The binder covers a patch of β-sheet on elongation factor Tu from Burkholderiales, together with parts of the adjoining loops. Exposed leucine, isoleucine and valine side chains make much of this surface nonpolar, with a histidine and several charged residues alongside them. The binder is a nanobody, and both chains are numbered sequentially, with no antibody numbering scheme.

Target, possibly a single domain of the protein: MNRSADAEVLLHLVATEMGGKNRPVKSGYRPVYAIREDYWTSTNHDFLDVVEFAPGQIGRAHVWFLSPEVYPKSLWVGREMSVAEGNRVVGKAVVVKVLNPLLVAEKN

Starting nanobody: EVQLQASGGGLVQAGGSLRLSCAASRSLSDFQIMGWYRQAPGKQRELVASIYRSGFTLYPDSVKGRFAISRDNAENTVYLQMNSLKPEDTAVYYCNTVDSDGEQFWGQGTQVTVSS

This is the structural model for those sequences.
């Protein structure tokens, strides 16, 4: 079952010399995002601008969080989340659109 | 349209300092990520520093502790303070911004030359 994307993000993967990755990734890439301070969730990607997303690049992706019902109202435009592979932080993502209404934050 | 004007490059002796400036034609609040890149002849362009709208910063190990990115929202300007310069820092330096639509904007380069 294909469901609509949860958000559009600007993904910034950092290069190996910055403690990050040394190989490109393709759509279907599933790192973890720090959706809460103590909670990392598997997040799938469809890259909008490139076939291969190389370390050091910044670009757009549609993303799907593993369990949106666990962290409702957690996203807003401009939110920055760390992106990791296991214990290794490999980048940052900035939310530019929130597409799943369940995830829209209440700003108060 | 966004224009970025980089300045502040020049010739400096090893161990010296320079401060690069990147004046934007729009409010810096329009951008999610701002940064500096450099490119030496025959090499790939590489990230030198990023600053996010939140103030979070990133540096490669080669410049960490020596370079500091900052911004002045009132002047719509991003800075790169470069200290303890080494000959291997010689490159053309470019500023870059990314807006909330994911569009990237680049300034023209400013040459930094570090002599031994």
């Amino acid at each position: 079952m294909n469901r609509s994307a949860d958000a559009e993000v600007l993904l910034h993967l950092v290069a190996t010399e910055m403690g990050g990755k040394n190989r490109p990734v393709k759509s279907g890439y599933r790192p973890v995002y720090a959706i809460r301070e103590d909670y990392w969730t598997s997040t799938n990607h469809d890259f909008l601008d490139v076939v291969e997303f190389a370390p050091g690049q910044i670009g757009r992706a549609h993303v799907w969080f593993l369990s949106p019902e666990v962290y409702p109202k957690s996203l807003w435009v401009g939110r920055e989340m760390s992106v990791a592979e296991g214990n290794r932080v490999v980048g940052k993502a900035v939310v530019v659109k929130v597409l799943n209404p369940l995830l829209v934050a209440e700003k108060n | 349209e966004v224009q970025l004007q980089a300045s502040g490059g020049g010739l400096v002796q090893a161990g010296g300092s320079l401060r690069l400036s990147c004046a934007a034609s729009r409010s810096l609040s329009d951008f999610q990520i701002m940064g500096w890149y450099r490119q030496a002849p025959g090499k790939q362009r590489e990230l030198v520093a990023s600053i996010y709208r939140s103030g979070f910063t990133l540096y490669p190990d080669s410049v960490k502790g020596r370079f500091a990115i900052s911004r002045d929202n009132a002047e719509n300007t991003v800075y790169l303070q470069m200290n303890s310069l080494k000959p291997e820092d010689t490159a053309v330096y470019y500023c870059n911004t990314v807006d909330s639509d994911g569009e990237q904007f680049w300034g023209q380069g400013t040459q930094v030359t570090v002599s031994s």

Every effect described here comes from a computed assessment of a predicted interface, so neither structures nor outcomes are measured.

In the starting model, binder Q32, I33 and V98 together cover target L10, I58 and V94. In CDR2, binder Y52 and S54 hydrogen-bond to target H12 and E80, respectively. Mutations always refer to the binder, and each design is compared with its parent, the best design up to that point.

## Design 1: G102R

The predicted affinity of the G102R variant comes out far behind the parent's. The CDR3 glycine only grazes target L10 and R60, and the variant cannot be placed on the target with confidence. Arginine may crowd this spot or be repelled by target R60. The mutation is dropped.

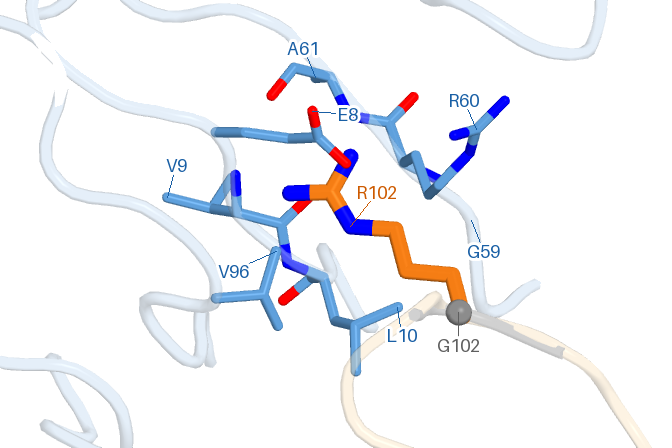
G102R laid onto the parent's pose, with the old residue in gray, the new in orange, and target residues including E8, L10 and R60 in blue. Each close-up shows one of several predicted models, with close polar atoms joined by dashes; a bond that most other predictions lack is treated as absent in the text.

## Design 2: D99T

With D99T, the nanobody is expected to bind about as strongly as before. Aspartate and threonine both make marginal contact with target L10, suggesting that this CDR3 charge contributes little. Elsewhere, binder L47 and P60 leave target M18, and L47 meets target H12. The parent is retained.

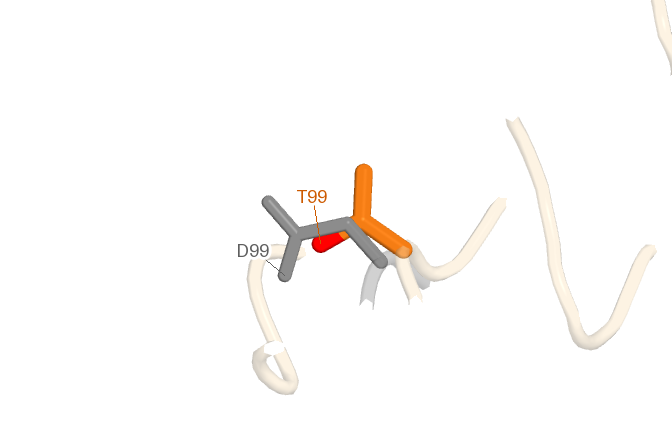
D99T, with no target residue near enough to be drawn.

## Design 3: S54R

S54R is predicted to be very unfavorable for binding. The serine hydrogen-bonds to target E80 through both backbone and side chain, whereas the variant has no reliable pose. Although arginine complements glutamate in charge, it is probably too long to reproduce this close arrangement. Serine stays.

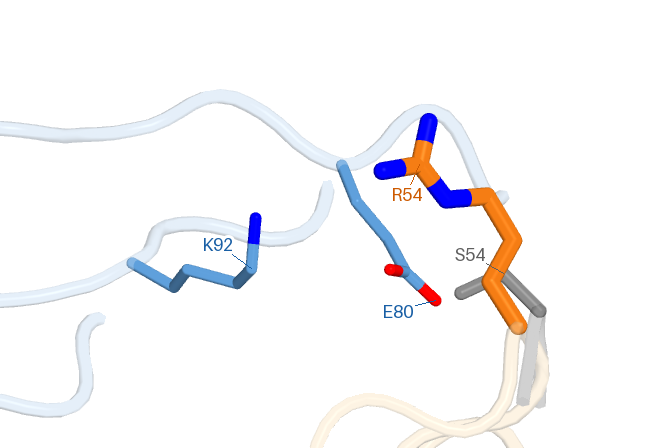
S54R beside target E80 and K92.

## Design 4: S50Y, Y59L and D99Y

The variant carrying S50Y, Y59L and D99Y probably binds worse, according to the model. The original residues lightly touch target H12, M18 and L10, respectively, and the variant's placement is uncertain. The loss cannot be assigned to any one mutation, and none is kept.

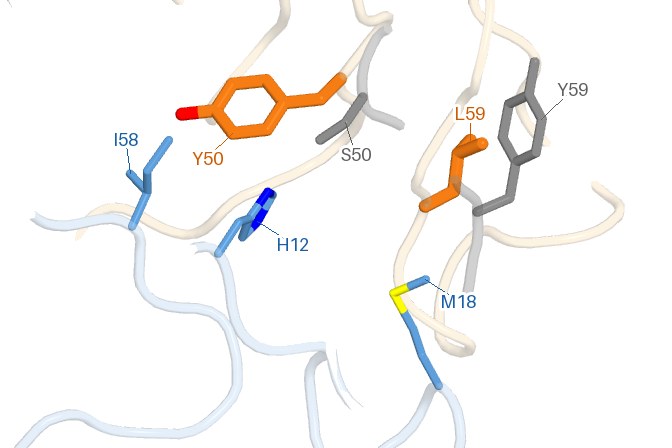
S50Y and Y59L with target H12, M18 and I58.

## Design 5: R53L

R53L seems to help predicted binding greatly. Both arginine and leucine only brush target E80, so their own contacts do not explain the gain. Elsewhere, binder S100 now rests on target V96 and the backbone of binder D101 hydrogen-bonds to target R60, while binder D61 loses its backbone bond to target E17. The nanobody may settle in a way that engages CDR3 more fully. This design becomes the parent.

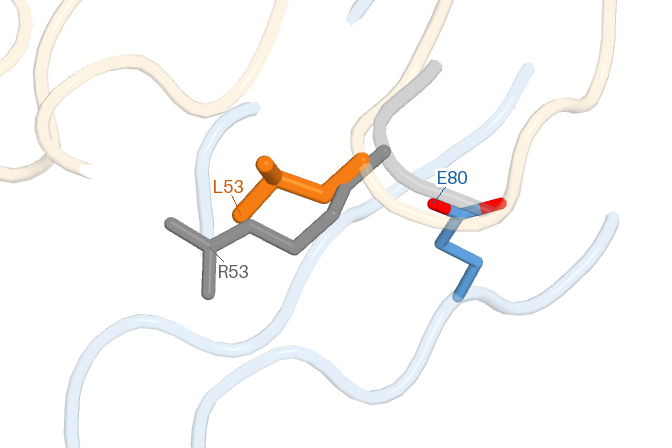
R53L next to target E80.

## Design 6: E103R

Set against the parent, the E103R variant falls far behind in computed affinity. Neither residue makes a lasting contact with the target, so the contacts offer no explanation. The charge reversal might alter the shape or electrostatics of CDR3. Glutamate is kept.

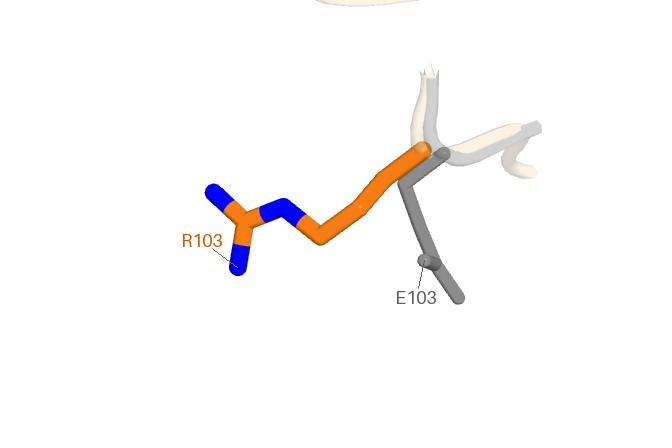
E103R, with no target residue within drawing range.

## Design 7: S54Y

If the nanobody carries S54Y, it is predicted to bind much less strongly. The parent's serine is hydrogen-bonded to target E80, but no dependable complex emerges with tyrosine. Taken with S54R, this suggests that the site suits a small polar residue and tolerates bulk poorly. The parent is unchanged.

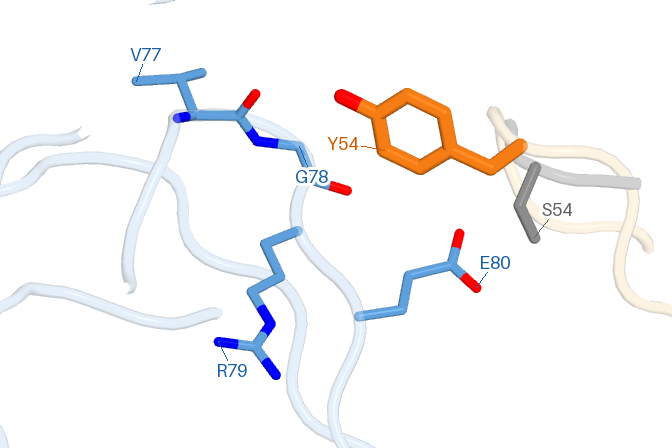
S54Y laid onto the parent's pose, near target V77, G78, R79 and E80.

## Design 8: L53V

L53V is unfavorable for modelled binding. Valine, like leucine, scarcely reaches target E80, but neighboring binder S54 loses its backbone hydrogen bond to that glutamate. Valine branches close to the main chain and may shift the CDR2 turn, so nonpolar character alone appears insufficient. Leucine remains.

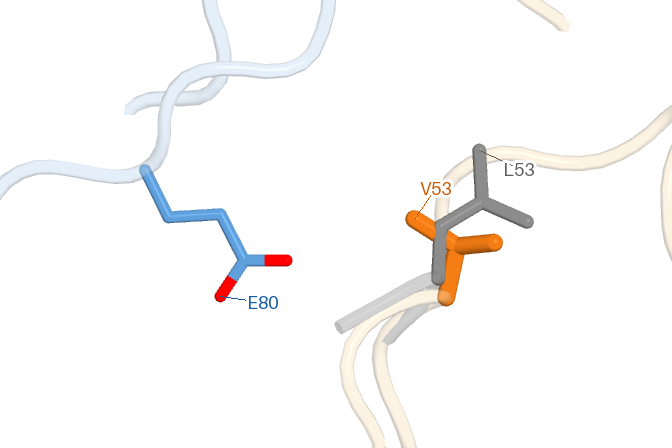
L53V with target E80.

## Design 9: V98L

By prediction, the V98L variant probably binds far worse. The CDR3 valine lies against target L10 and I58, and with leucine the model finds no convincing pose. Both residues are nonpolar, which points to shape: the longer side chain may overfill a snug contact. The mutation is discarded.

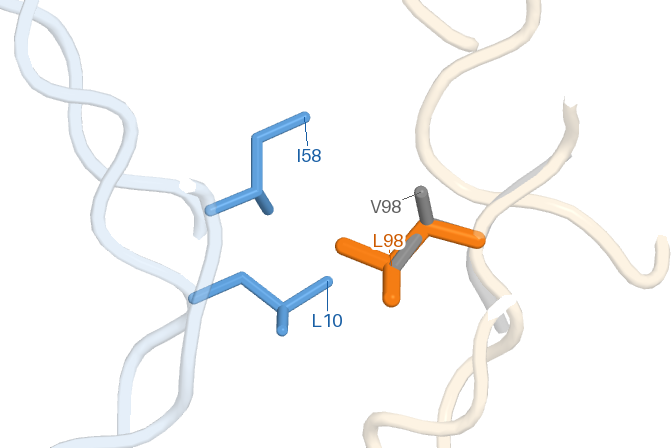
V98L laid onto the parent's pose, with target L10 and I58.

## Design 10: Q32Y, Y59E and Q104H

Together, Q32Y, Y59E and Q104H appear to improve computed binding. In the parent, binder Q32 rests only on target L10, whereas tyrosine also reaches target V77, G78, V94 and V96. Binder I33 gains contact with target V94 as well. Position 59 stays at the fringe of target M18, and histidine at 104 preserves the hydrogen bond to the backbone of target I58.

An aromatic ring spread over nonpolar side chains is chemically reasonable, but no design separates its effect from those of the other mutations. All three are carried forward.

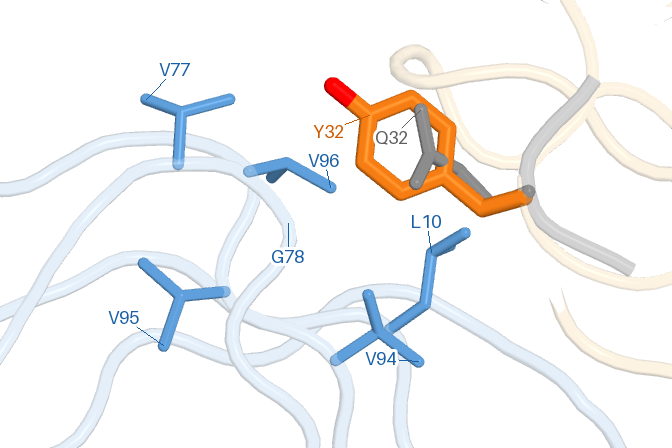
Q32Y among target L10, V77, G78, V94, V95 and V96.

## Design 11: Y52L

The modelled affinity of the Y52L variant comes out about even with the parent's. Leucine still contacts target E80 and K92 but gives up target V94 and the hydrogen bond to target H12. Among other shifts, binder I33 and L47 move against H12, and binder Y37 bonds to the backbone of target G56. These gains may offset the losses. Tyrosine is retained.

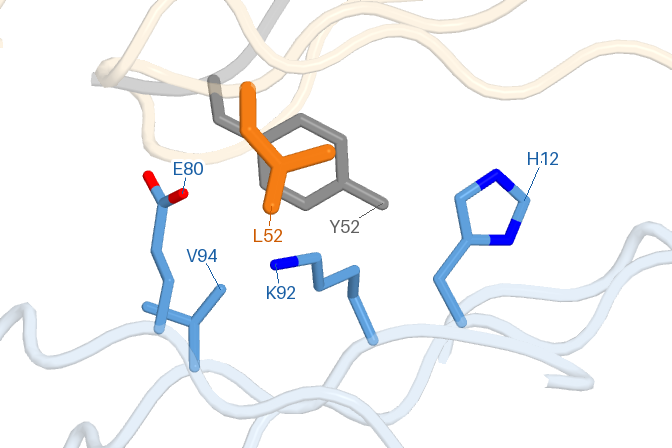
Y52L with target H12, E80, K92 and V94.

## Design 12: I33T

With I33T, the nanobody is expected to bind far more weakly. The CDR1 isoleucine bridges target I58 and V94, while the variant lacks a trustworthy pose. Threonine is shorter and carries a hydroxyl, probably a poor match for these nonpolar neighbors. Isoleucine stays.

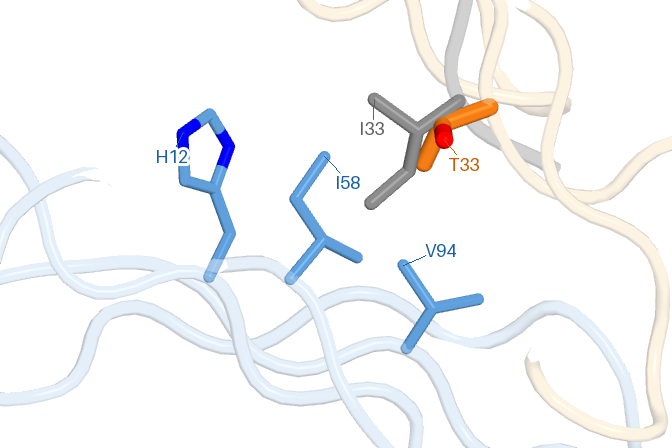
I33T near target H12, I58 and V94.

## Design 13: S50Y, Y52F and L58F

The combination of S50Y, Y52F and L58F is strongly unfavorable for predicted binding. In the parent, binder S50 skims target H12, binder Y52 hydrogen-bonds to it, and binder L58 lies on target M18. The variant cannot be positioned reliably. Added bulk or the missing hydroxyl at 52 could contribute, and although S50Y also appears in design 4, it is not tested alone. None is adopted.

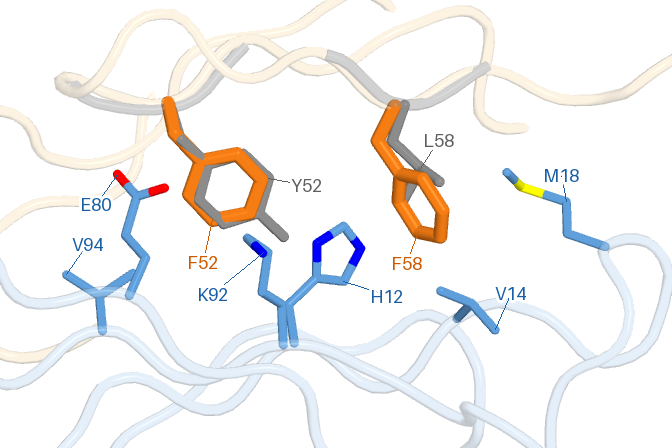
Y52F and L58F laid onto the parent's pose, with target residues including H12, M18, E80 and K92.

## Design 14: S100R

The S100R variant probably binds much worse, as modelled. Serine sits against target V96, which arginine hardly contacts. Binder D101 also loses its backbone bond to target R60, and binder Y32 leaves target V77. The long, positive side chain may push CDR3 out of position. The parent stands.

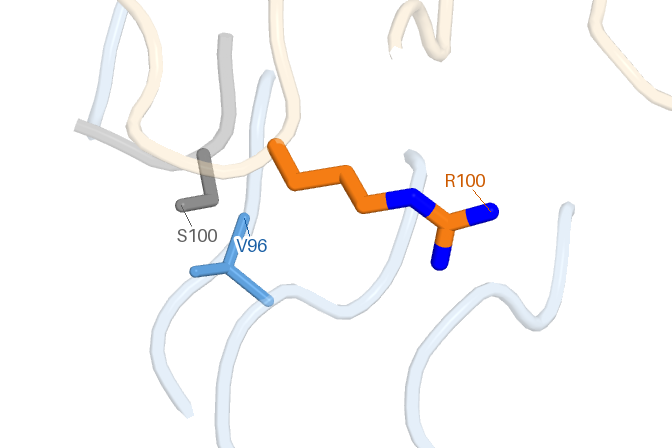
S100R beside target V96.

## Design 15: S100I

S100I seems to hurt computed binding severely. Isoleucine makes only glancing contact with target V96, and the same contacts with target R60 and V77 disappear. Because a nonpolar and a charged replacement behave alike, size or loss of the serine hydroxyl is a likelier cause than charge. Serine is kept.

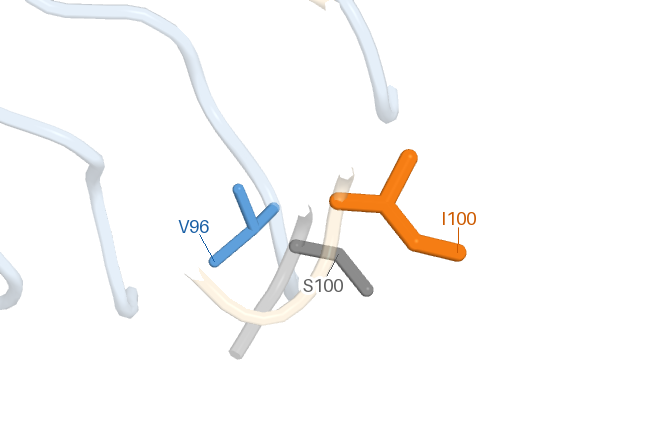
S100I beside target V96.

## Design 16: Y52N, S100V and D101Q

The variant with Y52N, S100V and D101Q trails the parent by a wide margin in predicted affinity. The mutations replace the ring lying on target E80, K92 and V94, the serine on target V96, and the residue whose backbone bonds to target R60. No clear binding mode results, and the individual effects cannot be separated. All are dropped.

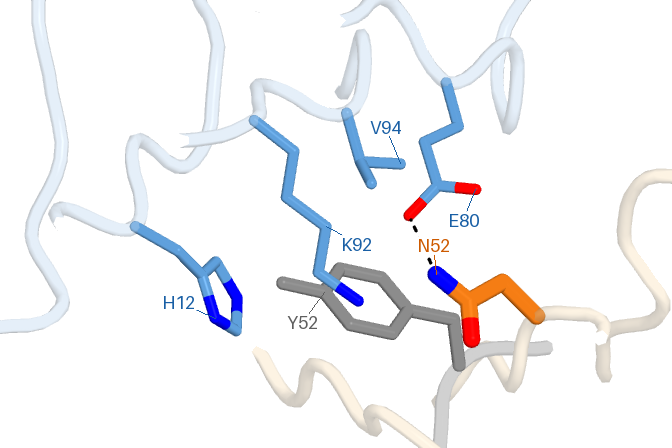
Y52N with target H12, E80, K92 and V94.

## Design 17: H104E

If H104E is introduced, the nanobody is predicted to bind less strongly. Histidine hydrogen-bonds to the backbone of target I58, as glutamine does in earlier designs, but glutamate makes little contact. The partner is probably the backbone carbonyl, to which a charged glutamate cannot donate a hydrogen bond. Histidine remains.

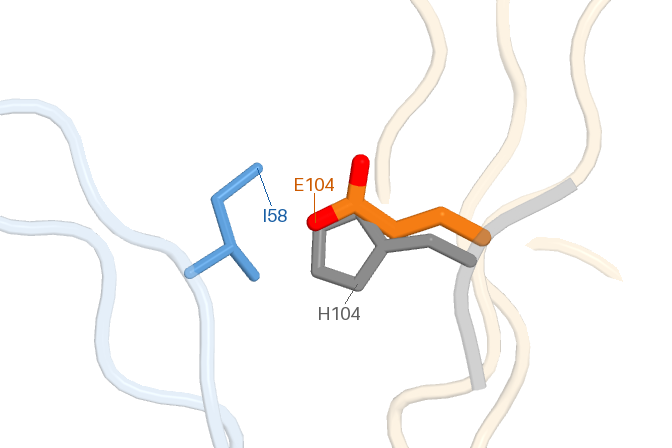
H104E next to target I58.

## Design 18: M34P

M34P is favorable for modelled binding. Neither methionine nor proline holds a contact with the target, so the effect appears indirect. Adjacent binder I33 now meets target H12 and the backbone of binder L53 bonds to target E80, while binder Y32 loses target V77. Proline restricts the backbone and may help position CDR1 and the neighboring CDR2. This design becomes the parent.

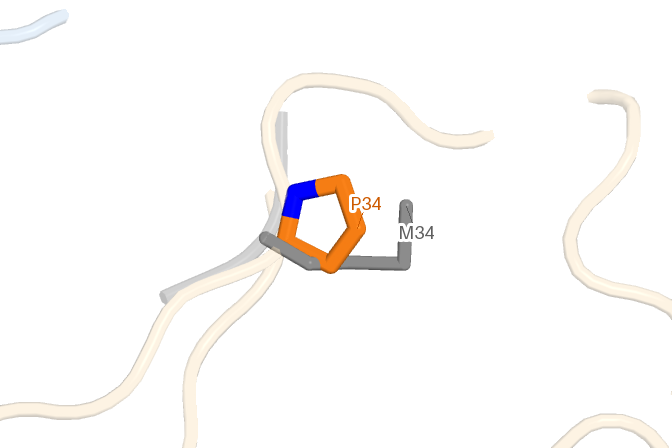
M34P, with no target residue close enough to appear.

## Design 19: L58Y

The L58Y variant is predicted to bind worse. Leucine rests on target M18, whereas tyrosine lies against target V14 and G91. The new contacts apparently do not make up for the nonpolar fit between leucine and the flexible methionine. Leucine is retained.

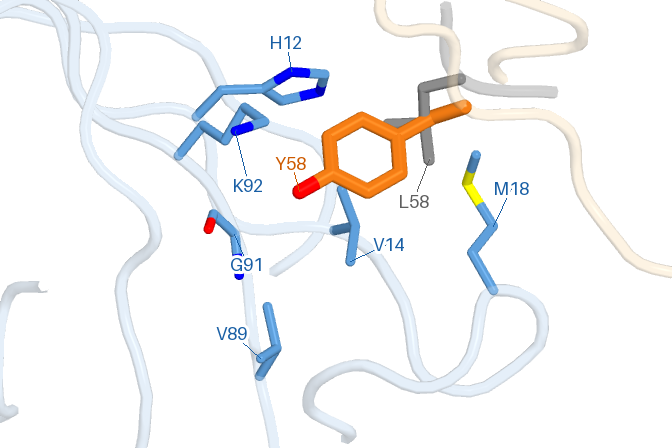
L58Y among target H12, V14, M18, V89, G91 and K92.

## The resulting nanobody

Design 18 is the best overall. It carries Q32Y, M34P, R53L, Y59E and Q104H, has a confidently modelled interface, and is predicted to bind far better than the starting nanobody.

Final sequence: EVQLQASGGGLVQAGGSLRLSCAASRSLSDFYIPGWYRQAPGKQRELVASIYLSGFTLEPDSVKGRFAISRDNAENTVYLQMNSLKPEDTAVYYCNTVDSDGEHFWGQGTQVTVSS

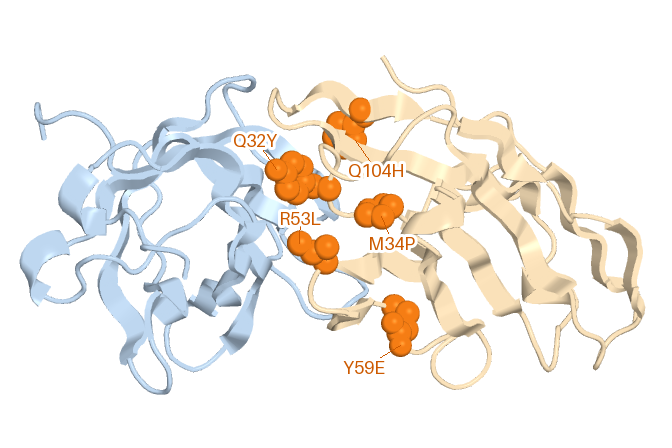
The final complex, with the target in pale blue, the binder in pale orange, and side chains that differ from the start as orange spheres.

## What the predictions favor

Over the nonpolar patch of target L10, I58, V94 and V96, the predictions favor closely fitted hydrophobic side chains: isoleucine at binder position 33 and valine at 98. Polar threonine at the former and larger leucine at the latter are both costly. Tyrosine at 32 broadens the coverage, although its support comes from a combined design.

The polar contacts call for suitable hydrogen-bond donors. Serine at binder 54 suits target E80, and histidine or glutamine at 104 reaches the backbone of target I58. Serine at 100 fits against target V96 and appears to let the backbone of binder D101 reach target R60. Binder 52 accepts tyrosine or leucine against target E80 and K92, while leucine is preferred to tyrosine at binder 58, beside target M18. Leucine at 53 and proline at 34 are favored despite little or no side-chain contact, possibly through loop positioning.

The predictions argue against bulky residues at binder 54 and 100, valine in place of leucine at 53, and glutamate at 104. They also disfavor arginine at 53, 54, 100, 102 and 103, even where an acidic target residue lies close by.